A nanobody against ComFB, one variant at a time

The surface this nanobody covers on the competence protein ComFB from Pectinatus is mostly helical. Nonpolar side chains from two helical stretches lie among polar and charged ones, next to a short loop.

The target sequence is: MAIQVKNCMEDFVIDLVKQVIKSYPDICTCDQCINDIVTWSLNHLPARYVNTNIGDAYTRLDIYKQEHYTDIIKIVVQAVEVVSKNPHHTKKDKQE

The starting nanobody is: QVQLQESGGGLVQAGGSLRLSCAASGRRLSIIYMGWYRQAPGKEREFVATIIVGVKPLYADSVKGRFTISRDNAKNTVYLQMNSLKPEDTAVYYCAAMALLFDSSGRRTGYEEYWGQGTQVTVSS

All structures here, and every rise or fall in binding, come from computation and have not been checked by experiment. Numbering runs sequentially along each chain and follows no antibody scheme. Every swap is in the binder, and each variant is compared with the baseline, the best design so far.

Q: Binder T50, in CDR2, rests against target Y69. What does T50E do?

A: Computed binding stays about level, and the baseline stands. The pose shifts and the glutamate only grazes Y69. Binder I52 trades target I73 for F12, and other contacts come and go, so gains may offset losses.

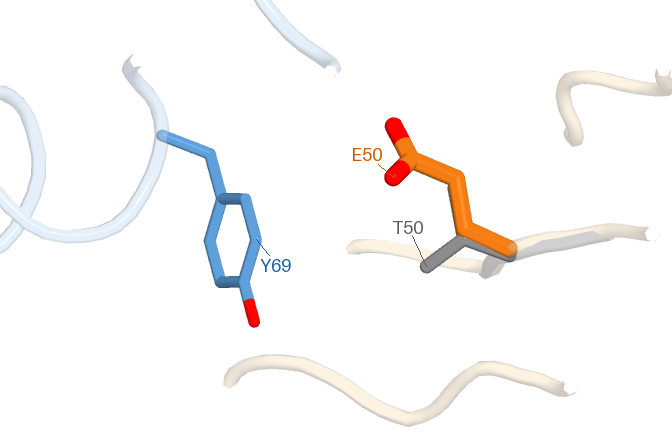
T50E near target Y69, with the old binder laid onto the new pose, the old side chain gray, the new one orange and target residues blue. The close-ups each come from a single predicted structure, whose polar contacts are dashed; the discussion ignores those that don't recur across predictions.

Q: In CDR3, L100 lies against target S23 and Y24. How does L100F fare?

A: The calculation disfavors it, so leucine stays. No reliable pose emerges, which leaves crowding by the larger ring as only a guess.

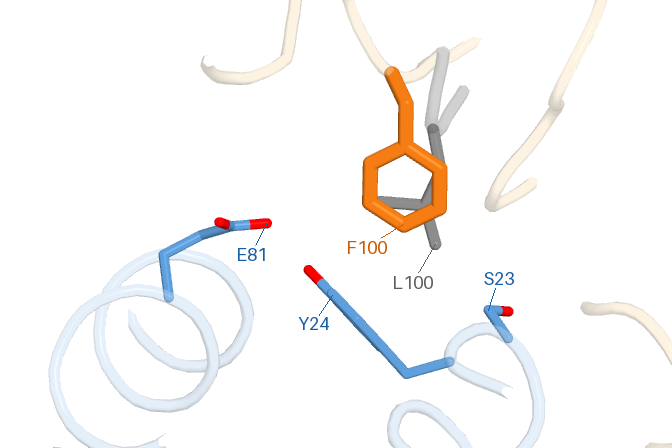
L100F with target S23, Y24 and E81.

Q: R108, in CDR3, leans on target Y24 and forms salt bridges with D26 and E81. What follows from R108E?

A: This swap is expected to hurt and is dropped. The binder cannot be placed with confidence, but a negative charge would plausibly repel the two acidic partners.

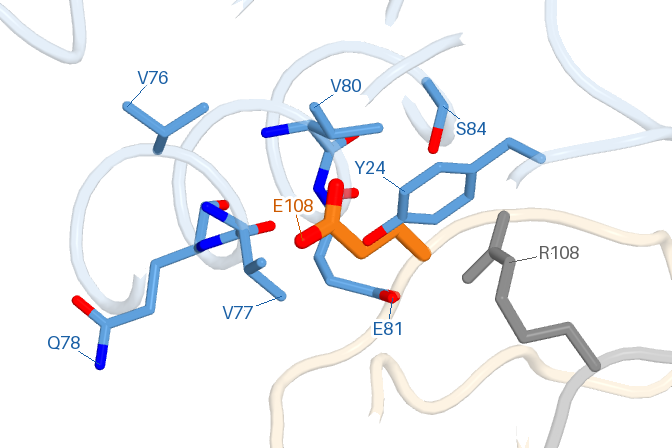
R108E laid onto the earlier pose, with target residues including Y24, E81 and S84.

Q: M98 of CDR3 sits on target K74 and V77. What about M98L?

A: Computed binding goes up, and M98L enters the baseline. The leucine only brushes target I73, K74 and V77, so contacts do not explain the gain. Perhaps a less flexible side chain costs less to hold in place.

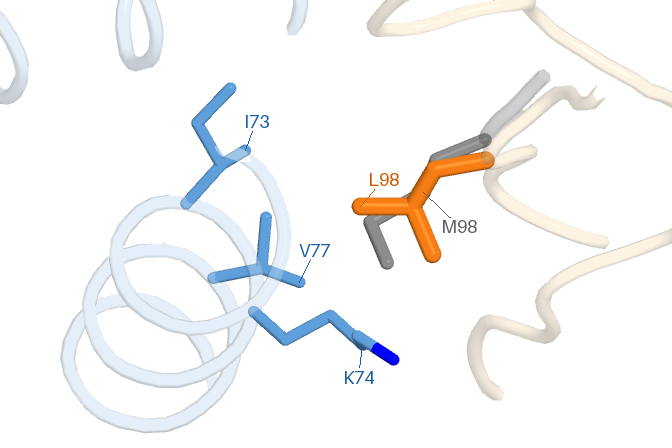
M98L with target I73, K74 and V77.

Q: Back in CDR2, T50 has target Y69 as its partner. What happens with T50L?

A: It is predicted to stabilize the complex and is carried forward. Leucine also lies on Y69, while binder I32 gains contact with target V20 and V77. A larger nonpolar side chain probably suits this aromatic neighbor better than threonine or glutamate does.

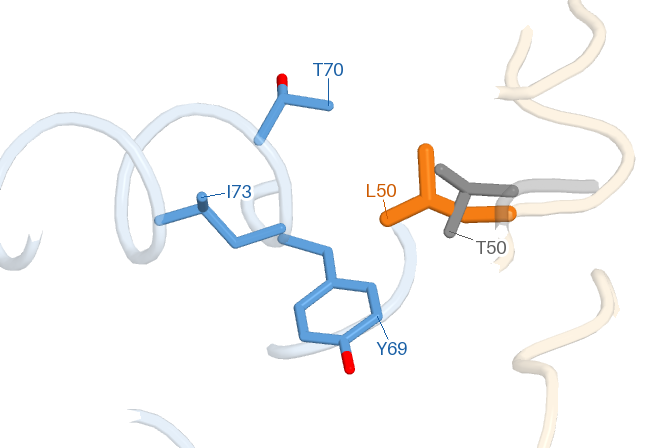
T50L with target Y69, T70 and I73.

Q: Y59, in CDR2, now makes only glancing contact with target Q66. Does Y59E change anything?

A: The calculation sees little difference, and tyrosine stays. Glutamate skims Q66 just as lightly, suggesting that neither side chain contributes much.

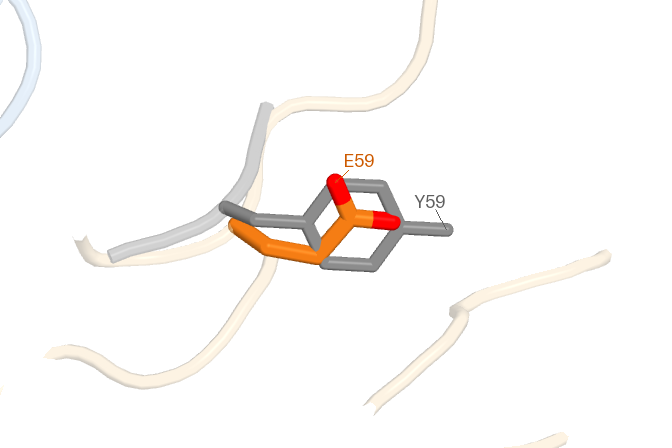
Y59E, with no target residue close enough to draw.

Q: In this baseline, L100 of CDR3 touches target Y24. What comes of L100I?

A: The two are about equal by the score, so leucine remains. Isoleucine meets both target S23 and Y24, while binder I32 loses target V20. Side chains of the same size and greasiness seem to serve alike here.

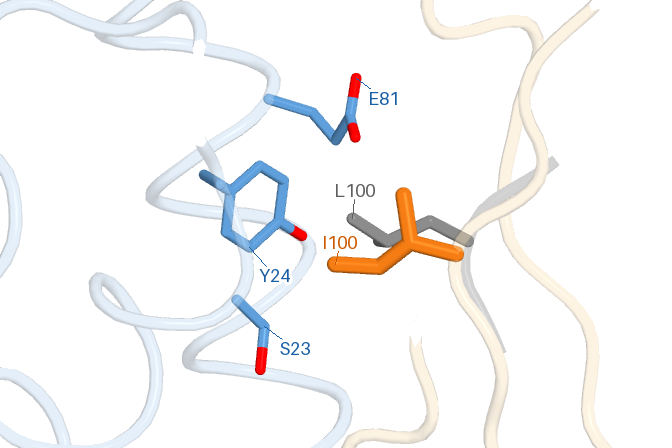
L100I with target S23, Y24 and E81.

Q: I32 of CDR1 nestles against target V20 and V77, and E113 of CDR3 lies along target K74, forming a salt bridge. How does I32F+E113L do?

A: Computed binding goes down sharply, and neither swap is kept. There is no trustworthy pose to inspect. The ring may be too bulky, the loss of the charge pair may be costly, or both; this variant cannot separate them.

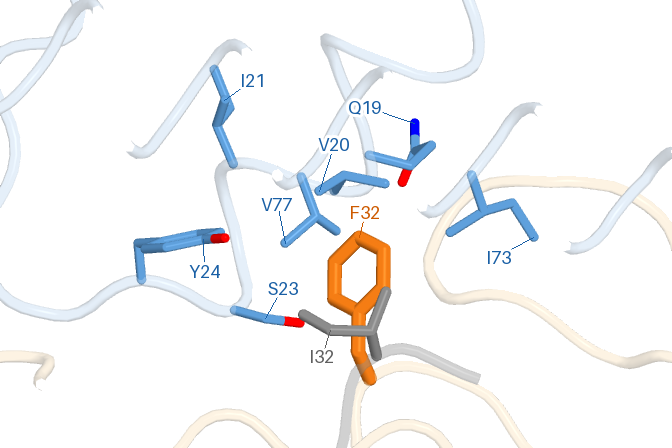
I32F laid onto the earlier pose, with target residues including V20, I73 and V77.

Q: E112, in CDR3, has no lasting contact with the target. What does E112Y bring?

A: It is expected neither to help nor to hurt, and is left behind. Binder I31 gains a backbone hydrogen bond to target S23, and binder Y37 settles on target T70. The tyrosine itself finds no steady partner, which may explain the indifference.

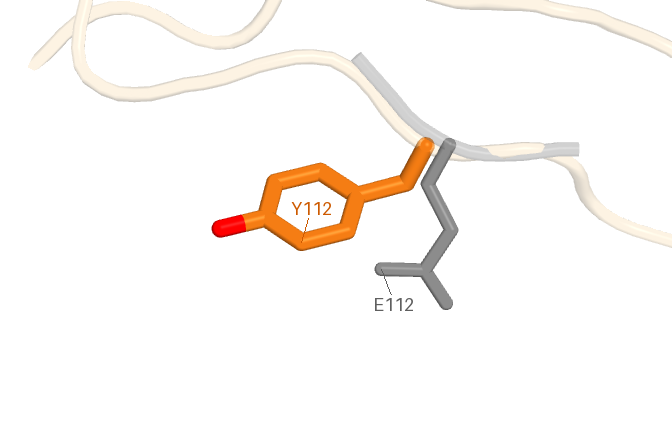
E112Y, with no target residue near enough to show.

Q: L58 of CDR2 rests on target Y69. How does L58N compare?

A: Predicted binding hardly moves, and leucine is retained. Asparagine keeps the Y69 contact, and the backbone of binder I31 again bonds to target S23. Touching Y69 apparently does not require a nonpolar side chain here.

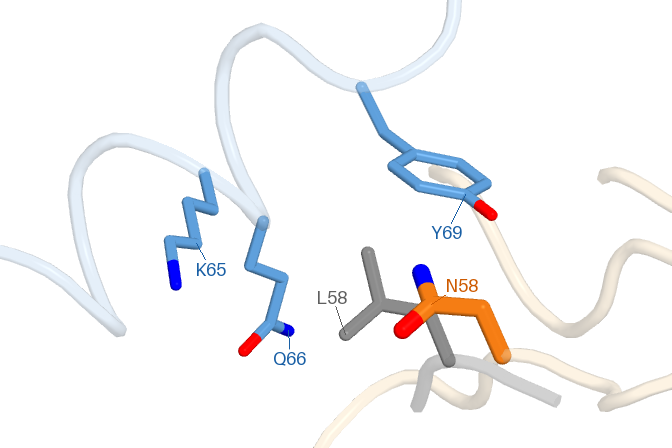
L58N with target K65, Q66 and Y69.

Q: R108 in CDR3 now hydrogen-bonds to target S84, besides touching Y24 and pairing with D26 and E81. What is the effect of R108K?

A: The calculation strongly disfavors it, so arginine stays. Lysine keeps only Y24, and binder I32 loses target V20 and V77. Positive charge alone seems insufficient: arginine's broad guanidinium group can probably span several partners where lysine's single amine cannot.

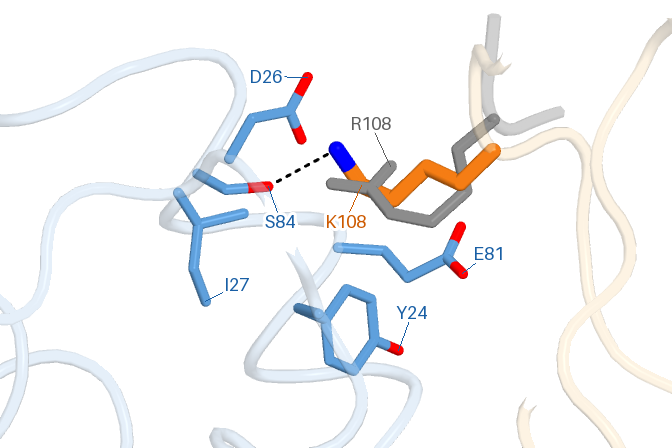
R108K with target Y24, D26, I27, E81 and S84.

Q: V55, in CDR2, touches target Q19. Where does V55T lead?

A: Computed binding is essentially unchanged, as is the baseline. Threonine holds Q19, binder I52 joins it there, and binder I31 gains its backbone bond to target S23. The similar shapes of valine and threonine likely make them interchangeable beside a polar partner.

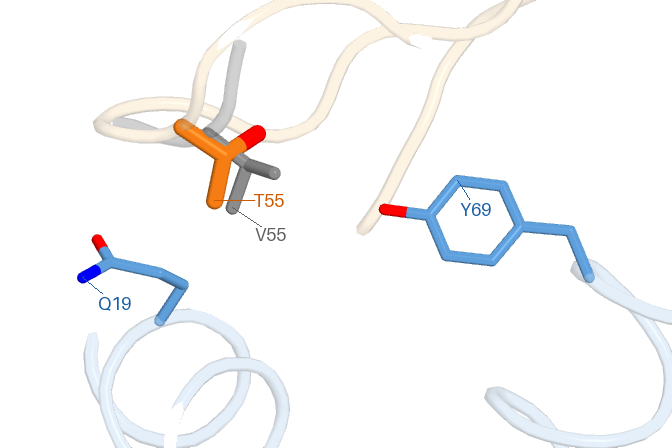
V55T with target Q19 and Y69.

Q: Next along CDR2, K56 has no steady partner on the target. What does K56M do?

A: The variant is superior by the score and becomes the baseline. Methionine lies across target F12, D15, L16 and Q19, probably covering a partly nonpolar patch that suits a charged lysine poorly. Among other adjustments, binder L50 moves from target Y69 to I73, binder F47 takes up Y69, and binder V55 releases Q19.

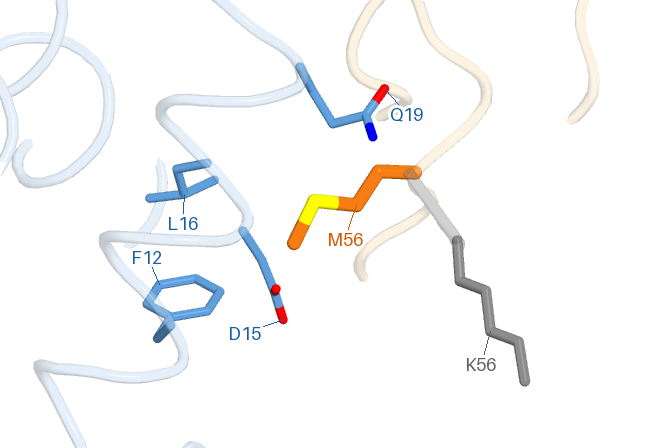
K56M with target F12, D15, L16 and Q19.

Q: With L50 of CDR2 now against target I73, what happens with L50I?

A: The calculation has no clear preference, and leucine stays. Isoleucine touches target T70 instead. This position appears to care more about nonpolar bulk than about where the chain branches.

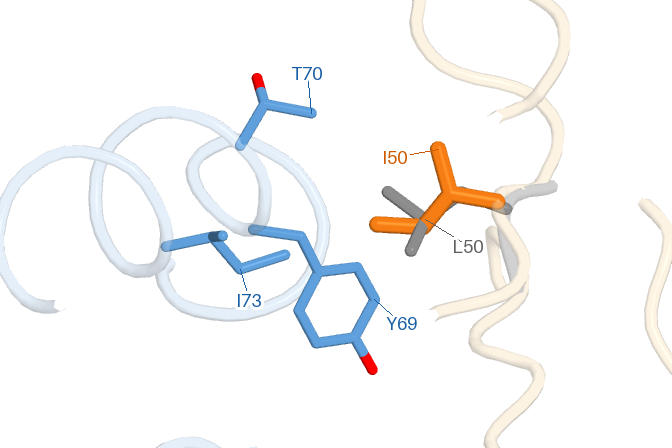
L50I with target Y69, T70 and I73.

Q: F102, in CDR3, lies on P25 of the target's loop. How does F102Y turn out?

A: Predicted stability is much the same, so the swap is not adopted. Tyrosine only brushes P25, while binder R108 adds close contact with target E81. The extra hydroxyl seems to offer no net benefit.

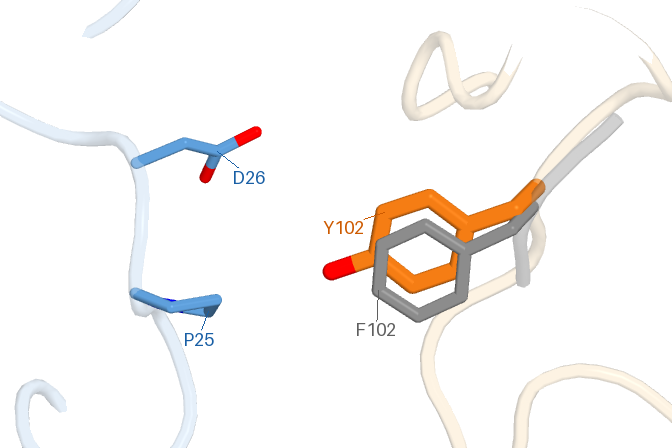
F102Y with target P25 and D26.

Q: L58 of CDR2 now reaches both target F12 and Y69. What about L58V?

A: It is predicted to destabilize the complex and is discarded. Valine keeps Y69 but misses F12, binder M56 loses F12 too, and neighboring contacts rearrange. Asparagine is tolerated in the earlier baseline, where position 58 has no F12 contact to lose, so leucine's reach may matter only in this arrangement; valine's branching near the backbone could also contribute.

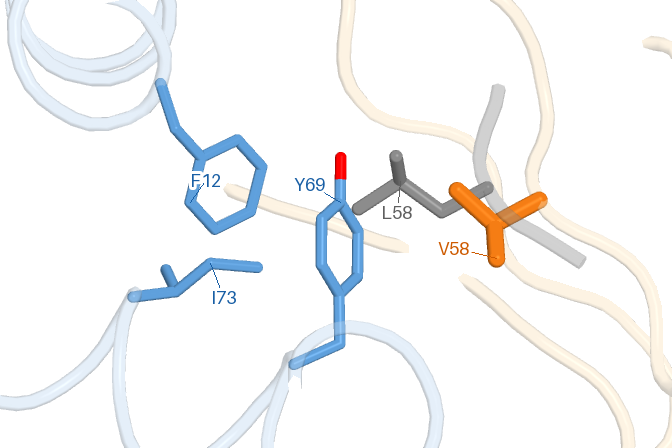
L58V with target F12, Y69 and I73.

Q: I32, in CDR1, contacts target V20 and V77, one from each helical stretch. What results from I32M?

A: This is expected to hurt badly, and isoleucine remains. Methionine touches target V20 and S23 but leaves V77. Binder I31, L50 and M56 also lose target S23, I73 and F12, respectively. Compact isoleucine may seat the whole binder in a way that a longer side chain cannot.

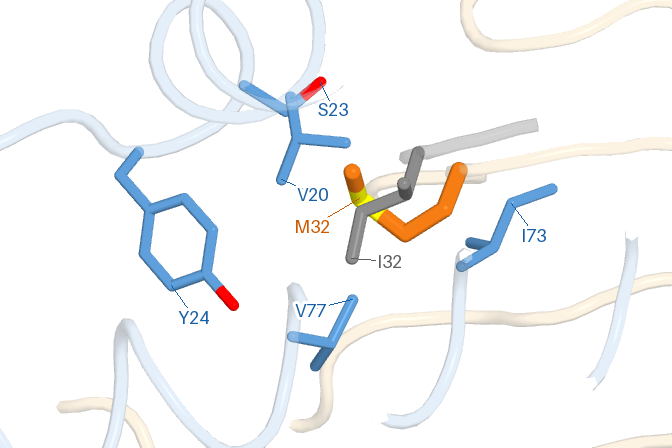
I32M with target V20, S23, Y24, I73 and V77.

Q: P57 in CDR2 has no regular target contact, and G110 in CDR3 just grazes target E81. How does P57T+G110K fare?

A: The pair is favored by the calculation, and both swaps join the baseline. Neither new residue holds a steady contact. Binder L50 moves from target I73 to T70, and binder L98 loses target K74, which hardly explains the gain. Altered loop flexibility or longer-range attraction to the target's acidic residues is possible, but neither swap can be credited alone.

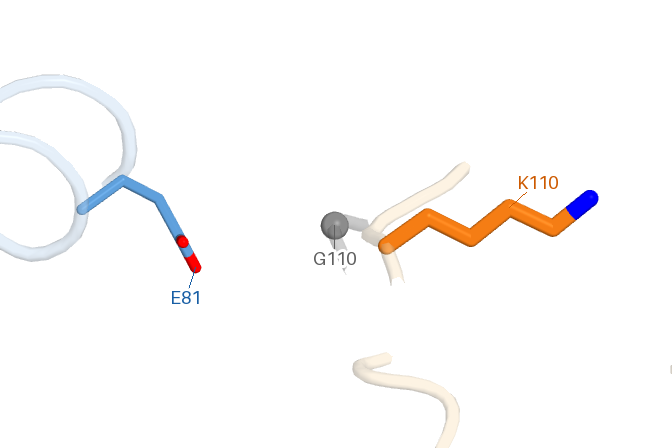
G110K with target E81.

Q: On this baseline, L100 of CDR3 meets target S23 and Y24. What does L100I do here?

A: Computed binding holds about steady, and leucine is kept. Isoleucine touches the same two residues, again suggesting that either isomer fits.

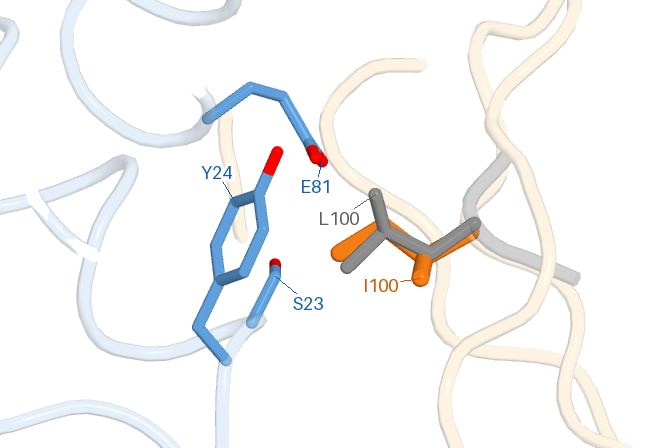
L100I beside target S23, Y24 and E81.

The best design overall carries T50L+K56M+P57T+M98L+G110K. It is far superior to the start by the score, and its interface is predicted with moderate confidence.

Its sequence is: QVQLQESGGGLVQAGGSLRLSCAASGRRLSIIYMGWYRQAPGKEREFVALIIVGVMTLYADSVKGRFTISRDNAKNTVYLQMNSLKPEDTAVYYCAALALLFDSSGRRTKYEEYWGQGTQVTVSS

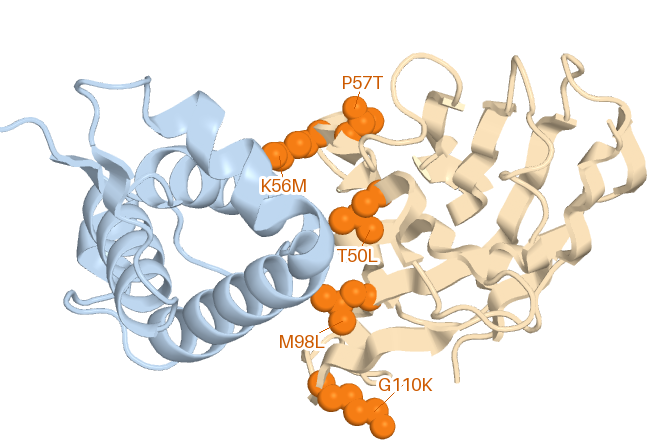
The whole final complex, with the target pale blue, the binder pale orange and side chains that differ from the start as orange spheres.

For this target, the predictions favor well-fitted nonpolar side chains over the helices. On the binder, that means isoleucine at 32 spanning target V20 and V77, leucine or isoleucine at 50, methionine at 56 over the patch around target F12 and L16, leucine at 58 alongside it, and leucine at 98. By the target's loop, they favor leucine or isoleucine at binder position 100 and accept phenylalanine or tyrosine at 102.

Among polar contacts, they favor arginine at binder position 108, linking target D26, E81 and S84. Binder E113 retains its salt bridge to target K74, though its separate worth is untested, and binder T57 and K110 are supported only as a pair. The swaps tried at 55, 59 and 112 make little computed difference. The predictions argue against lysine or glutamate at 108, methionine and possibly phenylalanine at 32, phenylalanine at 100, and valine at 58.